Side-chain variants of a minibinder against ribosomal protein uS10

The site on bacterial small ribosomal subunit protein uS10 poses a mixed chemical problem: nonpolar side chains from a helix and nearby strands lie among charged residues and loop backbone. A binder has to cover greasy surface while accommodating polar groups that water would otherwise satisfy.

Target sequence: MAKQKIRIRLKAYDHRLLDASAKKIVEAVKMTNAKVSGPIPLPTERTLYTVLTSPHKYKDAREQFEKLVHKRLIEIIDPTPKTIDSLMKVDLPAGVDVEIKL

Starting design, a helical minibinder of 86 residues: DSRMIPKMYLFALKVAKEAFESPAARERFLRDYGRLRRRILASGSPDREFQAEFLDTIYDSVRRGLSIRALYRRLERVVAPYRRAQ

Backbone model:
């Protein structure tokens, strides 16, 4: 029989919030005796944007800002309905985005 | 940001796994579907039609005995247009 996995991808601008949220998920899964892998850090998404800061553009007055999106992957192997119930009860803070893949 | 879609996927997975493990659970869900659907539509939520379509997909998949992987693919087809409209 093929194993079933849940892939939970977490994203946040605040890496501390992200890691605390990942810990909550892993703990909830472990309480149900399901096998869990991770949290695995995924490549950080970087978005760079430039704003002109002077009306005299030939002076090259520019500012660059970056946004970093930190990512973590958690895999749950052969989850039971009890495991899924535990996951549904996890309360994650605002600022942490959750995506669930099978 | 909303936690609605992740929780809907978790609900779908729970229902599907319970139905796979227990014929009684499967029959209970199939019997309760109409009531659940009416509750969603009466909720006043701006997302009620999306939620109902999602539930319809779970119902049809459980009724047909589709695999969890097949159910997930069908649910993605429901979710993708909703996300684009956001």
């Amino acid at each position: 029989m093929a194993k079933q996995k849940i892939r939970i991808r977490l994203k946040a601008y605040d890496h501390r919030l992200l890691d605390a949220s990942a810990k909550k998920i892993v703990e909830a899964v472990k309480m149900t005796n399901a096998k869990v892998s991770g949290p695995i850090p995924l490549p950080t998404e970087r978005t760079l944007y430039t704003v002109l800061t002077s009306p005299h553009k030939y002076k090259d007055a520019r500012e660059q800002f970056e946004k970093l999106v930190h990512k973590r992957l958690i895999e749950i192997i052969d989850p039971t309905p009890k495991t899924i119930d535990s996951l549904m009860k996890v309360d994650l803070p605002a600022g942490v985005d959750v995506e669930i893949k099978l | 940001d909303s936690r609605m879609i992740p929780k809907m996927y978790l609900f779908a997975l729970k229902v599907a796994k319970e139905a796979f493990e227990s014929p009684a659970a499967r029959e209970r869900f199939l019997r309760d579907y109409g009531r659940l659907r009416r509750r969603i539509l009466a909720s006043g939520s701006p997302d009620r039609e999306f939620q109902a379509e999602f539930l319809d997909t779970i119902y049809d998949s459980v009724r047909r005995g589709l695999s969890i992987r097949a159910l997930y693919r069908r649910l993605e087809r429901v979710v993708a247009p909703y996300r684009r409209a956001q």

All structures and changes in binding described here come from computation, not experiment. Each round makes one mutation in the current lead, initially the starting design.

Round 1 changes Glu76 to Tyr in binder helix 4, where the glutamate has no lasting target contact. Introduced into the current lead, the mutation produces a large loss in predicted binding and is dropped. The variant cannot be placed reliably on the target, leaving the cause unclear.

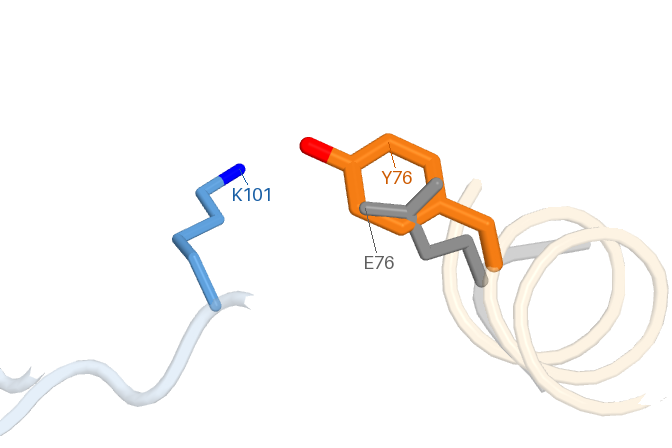
Glu76 to Tyr, overlaid on the earlier pose near target Lys101, with the old side chain gray, the new one orange and target residues blue. Each close-up shows one of several predicted models, with close polar atoms joined by dashes; the text counts only contacts that most of the models share.

Round 2 changes Phe20 to Glu in helix 1, at another position without a persistent contact. Compared with the current lead, this binder shows a gain in predicted affinity and replaces it. The glutamate finds no steady partner either, so the benefit may be indirect, perhaps through altered charge or less exposed nonpolar surface.

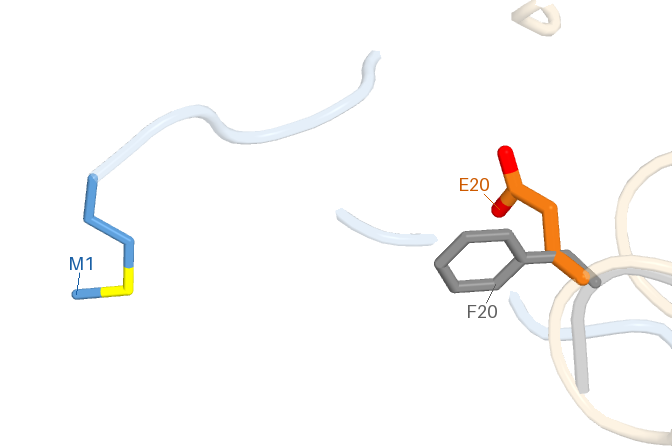
Phe20 to Glu, with target Met1.

Round 3 changes Leu10 to Ala in helix 1, where the leucine nestles among target Ile84, Leu87, Met88 and Ile100. The variant is predicted to be strongly detrimental and is discarded. Alanine reaches only Met88, and binder Tyr9 loses target Ile100. The short side chain probably leaves a hydrophobic hollow unfilled.

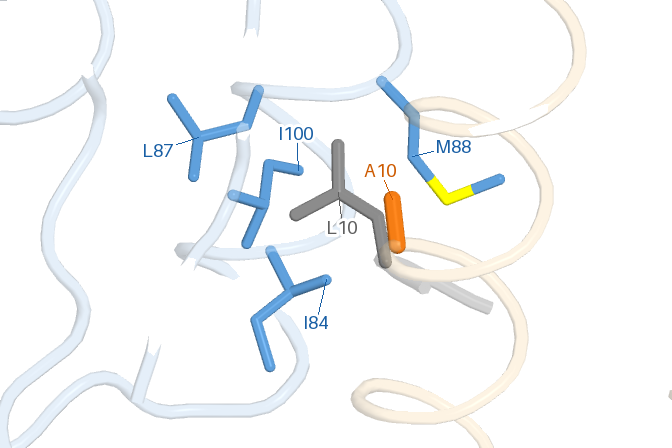
Leu10 to Ala, with target Ile84, Leu87, Met88 and Ile100.

Round 4 changes Arg3 to Leu in helix 1. The arginine rests on target Leu92 and hydrogen-bonds to the backbone of Leu92, Pro93 and Val96. Modelled binding strength persists, and the lead stands. Leucine touches target Val98 instead, so nonpolar contact may offset the lost hydrogen bonds.

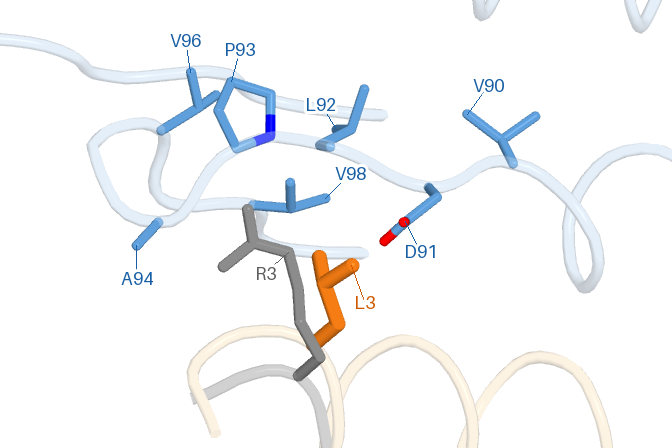
Arg3 to Leu, with target Leu92, Pro93, Val96 and Val98.

Round 5 changes Glu76 to Gln, where the glutamate now grazes target Lys101. The mutation is expected to make binding no different and is not kept. Glutamine holds no contact, while the binder's Pro6 replaces its Tyr9 against target Ile100. The charge at position 76 seems to matter little in this lead.

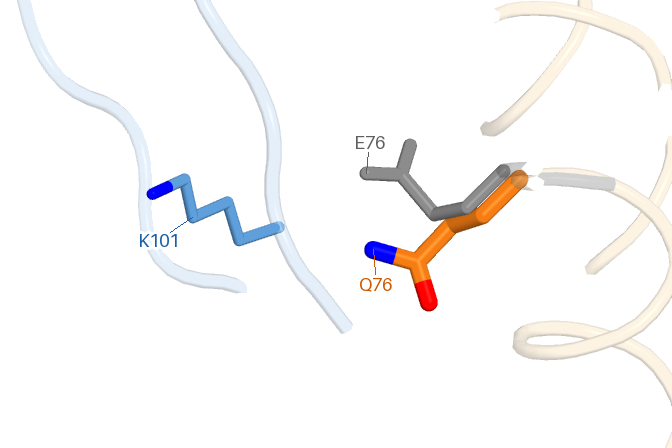
Glu76 to Gln, with target Lys101.

Round 6 changes Glu21 to Phe in helix 1, where the glutamate lies against target Pro81. Predicted binding is sharply down, and the lead stays. Phenylalanine leaves Pro81, and binder Tyr9, Leu13 and Tyr72 lose contacts with the target's C-terminal residues, suggesting that the bulky ring shifts the wider interface.

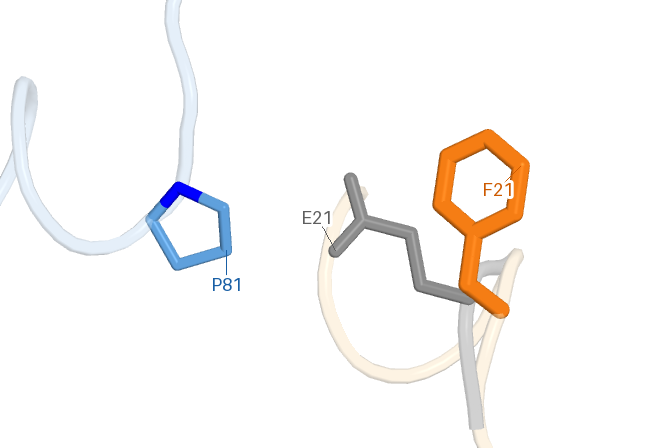
Glu21 to Phe, with target Pro81.

Round 7 changes Lys14 to Arg in helix 1. The lysine lies across target Ile84 and Asp85, forming a salt bridge with the latter. The mutation produces a loss in computed binding and is set aside. Arginine keeps the same contacts, so they do not explain the result.

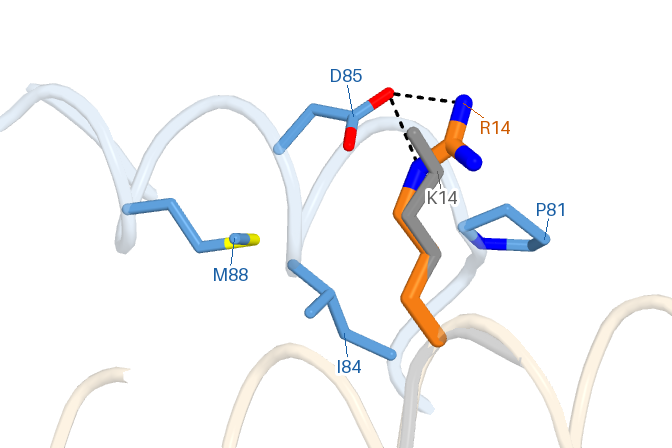
Lys14 to Arg, with target Ile84 and Asp85.

Round 8 changes Leu13 to Arg in helix 1, where the leucine meets target Ile6, Ile84 and Leu102. Against the current lead, this binder shows a large loss of predicted affinity and is rejected. No dependable pose emerges, plausibly because burying a charge among nonpolar side chains is costly.

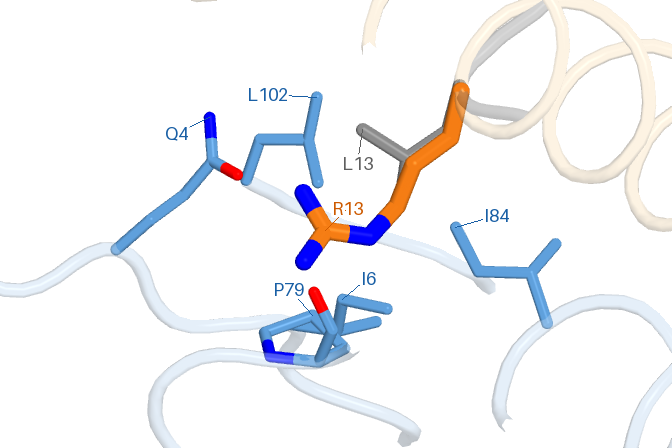
Leu13 to Arg, overlaid on the earlier pose, with target Ile6, Ile84 and Leu102.

Round 9 changes Lys14 to Val, again at the contact with target Ile84 and Asp85. The computed verdict is strongly detrimental, so lysine stays. Valine retains only Ile84, and binder Glu18 now sits near the like-charged Asp85. Repulsion probably replaces the salt bridge, and valine is also a poor helix former.

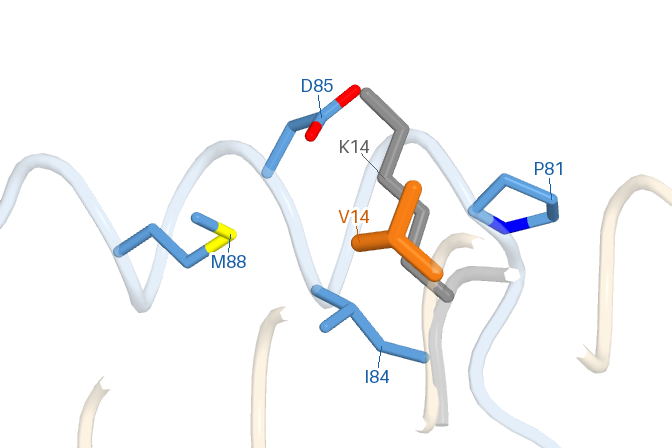
Lys14 to Val, with target Ile84 and Asp85.

Round 10 changes Tyr72 to Phe in helix 4, where the tyrosine leans on target Lys101 and Leu102. Predicted binding strength shrinks, and the variant is dropped. Phenylalanine touches only Leu102, suggesting that the hydroxyl gives the ring its reach to Lys101.

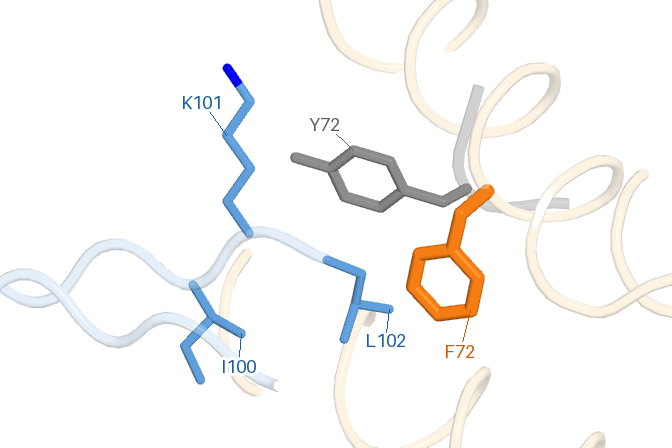
Tyr72 to Phe, with target Ile100, Lys101 and Leu102.

Round 11 changes Tyr72 to Trp at the same contact with target Lys101 and Leu102. The mutation is expected to make binding tighter, and the variant becomes the current lead. Tryptophan also covers target Ile100, and binder Glu76 forms a salt bridge with Lys101. These gains apparently outweigh contacts lost by binder Tyr9 and Leu13.

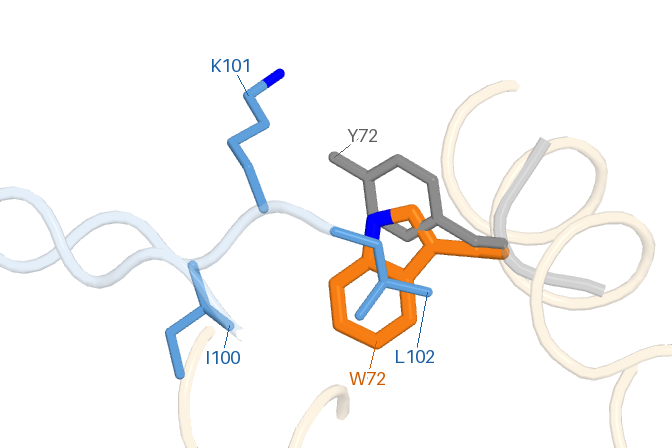
Tyr72 to Trp, with target Ile100, Lys101 and Leu102.

Round 12 changes Trp72 to Met, replacing the ring that spans target Ile100, Lys101 and Leu102. Modelled binding is far down, so tryptophan remains. Methionine keeps only Leu102, and the salt bridge from binder Glu76 disappears. A slim, flexible chain probably cannot match the broad indole surface.

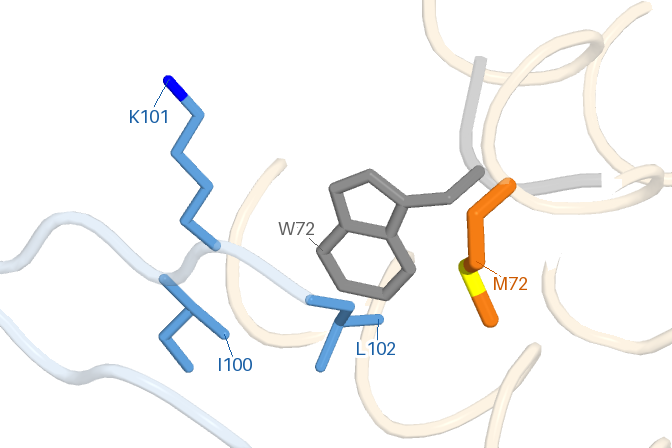
Trp72 to Met, with target Ile100, Lys101 and Leu102.

Round 13 changes Leu36 to Met in helix 2, away from the target. The mutation produces no net change in predicted binding and is not carried forward. Methionine makes no contact either, which likely explains why this conservative swap is tolerated.

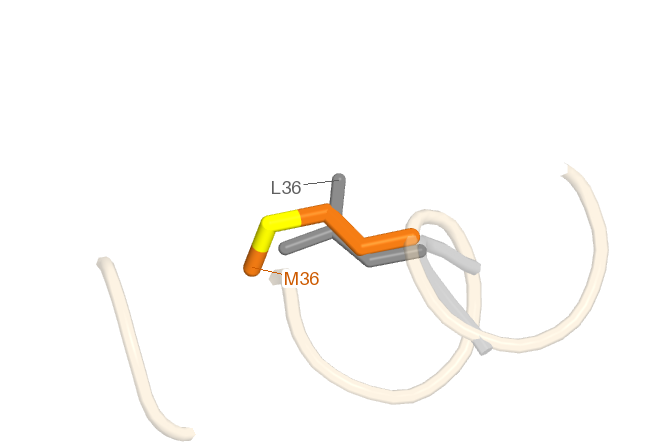
Leu36 to Met, with no target residue near enough to draw.

Round 14 changes Pro6 to Phe in helix 1, where the proline touches target Val98. This binder shows a gain in predicted affinity over the current lead and takes its place. The ring contacts target Ile8, Leu92, Val98 and Ile100, and binder Ser2 gains hydrogen bonds to target Asp97 and the Val98 backbone. Binder Arg3 gives up some backbone bonds and Leu10 loses target Ile100, but fuller hydrophobic coverage seems to more than compensate.

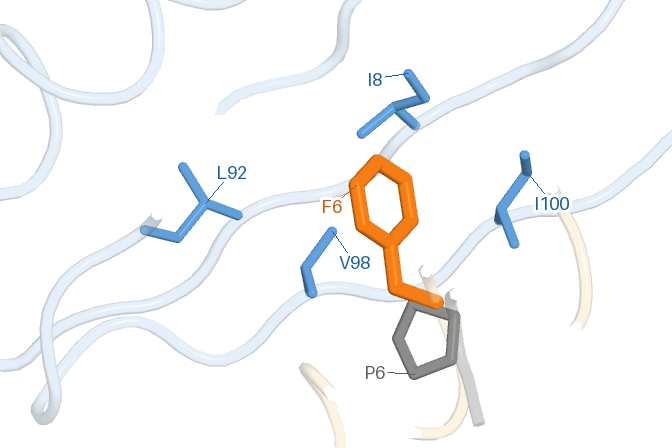
Pro6 to Phe, with target Ile8, Leu92, Val98 and Ile100.

Round 15 changes Lys7 to Tyr in helix 1. The lysine rests on target Met88, hydrogen-bonds to the Met88 and Val90 backbone, and pairs with Asp91. The prediction rates the variant inconsequential, and lysine stays. Tyrosine still touches Met88 and bonds to the target backbone at Val90 and Leu92, perhaps balancing the lost salt bridge.

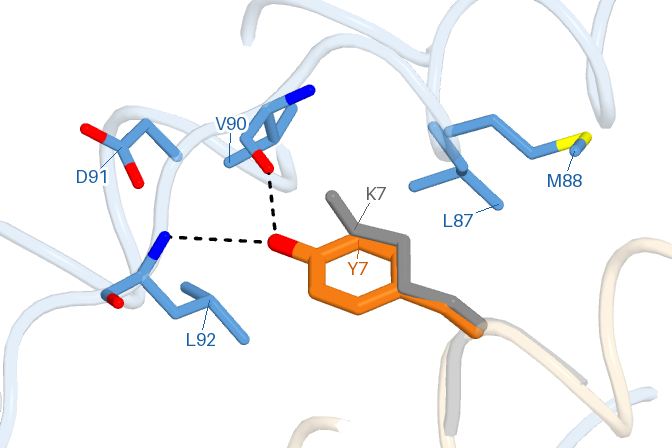
Lys7 to Tyr, with target Met88, Val90, Asp91 and Leu92.

Round 16 changes Glu21 to Asp, shortening the side chain that meets target Pro81. Computed binding strength holds, and the lead is unchanged. Aspartate loses Pro81 just as phenylalanine does, so the penalty in round 6 more likely reflects added bulk or lost charge than that contact.

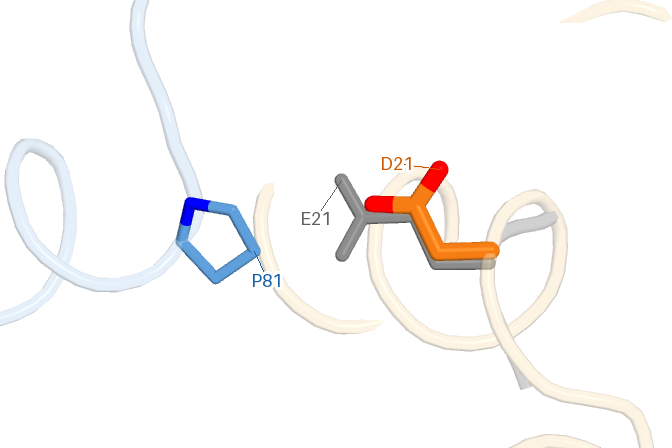
Glu21 to Asp, with target Pro81.

Round 17 changes Lys17 to Leu in helix 1. The lysine hydrogen-bonds to target Gln4 and the Pro79 backbone while lying along Thr80, Pro81 and Ile84. The mutation is expected to leave binding much the same and is not adopted. Leucine preserves the packing without the hydrogen bonds, suggesting that these add little net benefit.

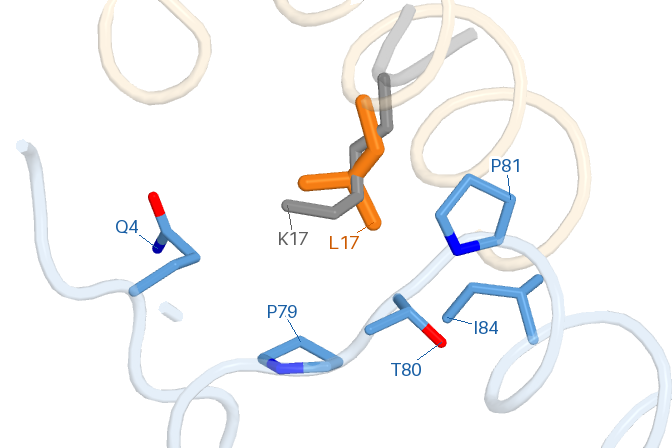
Lys17 to Leu, with target Gln4, Pro79, Thr80, Pro81 and Ile84.

Round 18 changes Trp72 to Met in the lead that now carries Phe6, with the tryptophan still on target Ile100, Lys101 and Leu102. Predicted binding is down, and the lead stands. Methionine again reaches only Leu102, and a new contact between binder Ser2 and target Asp97 apparently cannot make up the difference.

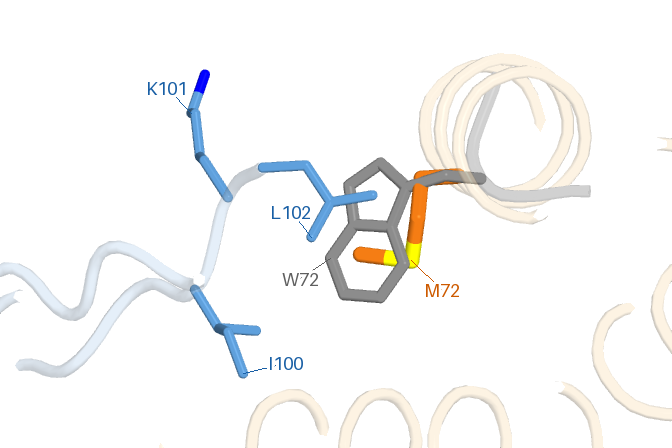
Trp72 to Met in the Phe6 background, with target Ile100, Lys101 and Leu102.

The best design of the series combines Phe20 to Glu, Tyr72 to Trp and Pro6 to Phe. It is predicted to bind far better than the start, with a confidently modelled interface.

Final sequence: DSRMIFKMYLFALKVAKEAEESPAARERFLRDYGRLRRRILASGSPDREFQAEFLDTIYDSVRRGLSIRALWRRLERVVAPYRRAQ

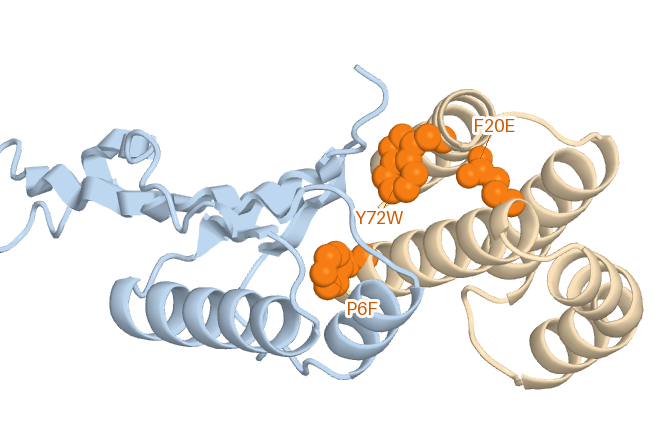
The whole final complex, with the target pale blue, the binder pale orange and side chains that differ from the start as orange spheres.

Against this target, the predictions favor a nonpolar face on binder helix 1: an aromatic ring at position 6 against target Ile8, Leu92, Val98 and Ile100, and leucines at 10 and 13 around target Ile84. They prefer lysine at 14, opposite target Asp85, to either arginine or valine. On helix 4 they favor tryptophan at 72, broad enough to span the target's last three residues. Acidic side chains suit binder positions 20 and 21, while 3, 7 and 17 tolerate the less polar replacements tried. The changes to avoid are shrinking the side chain at 10 or 72, placing a positive charge at 13, and adding an aromatic ring at 21 or 76.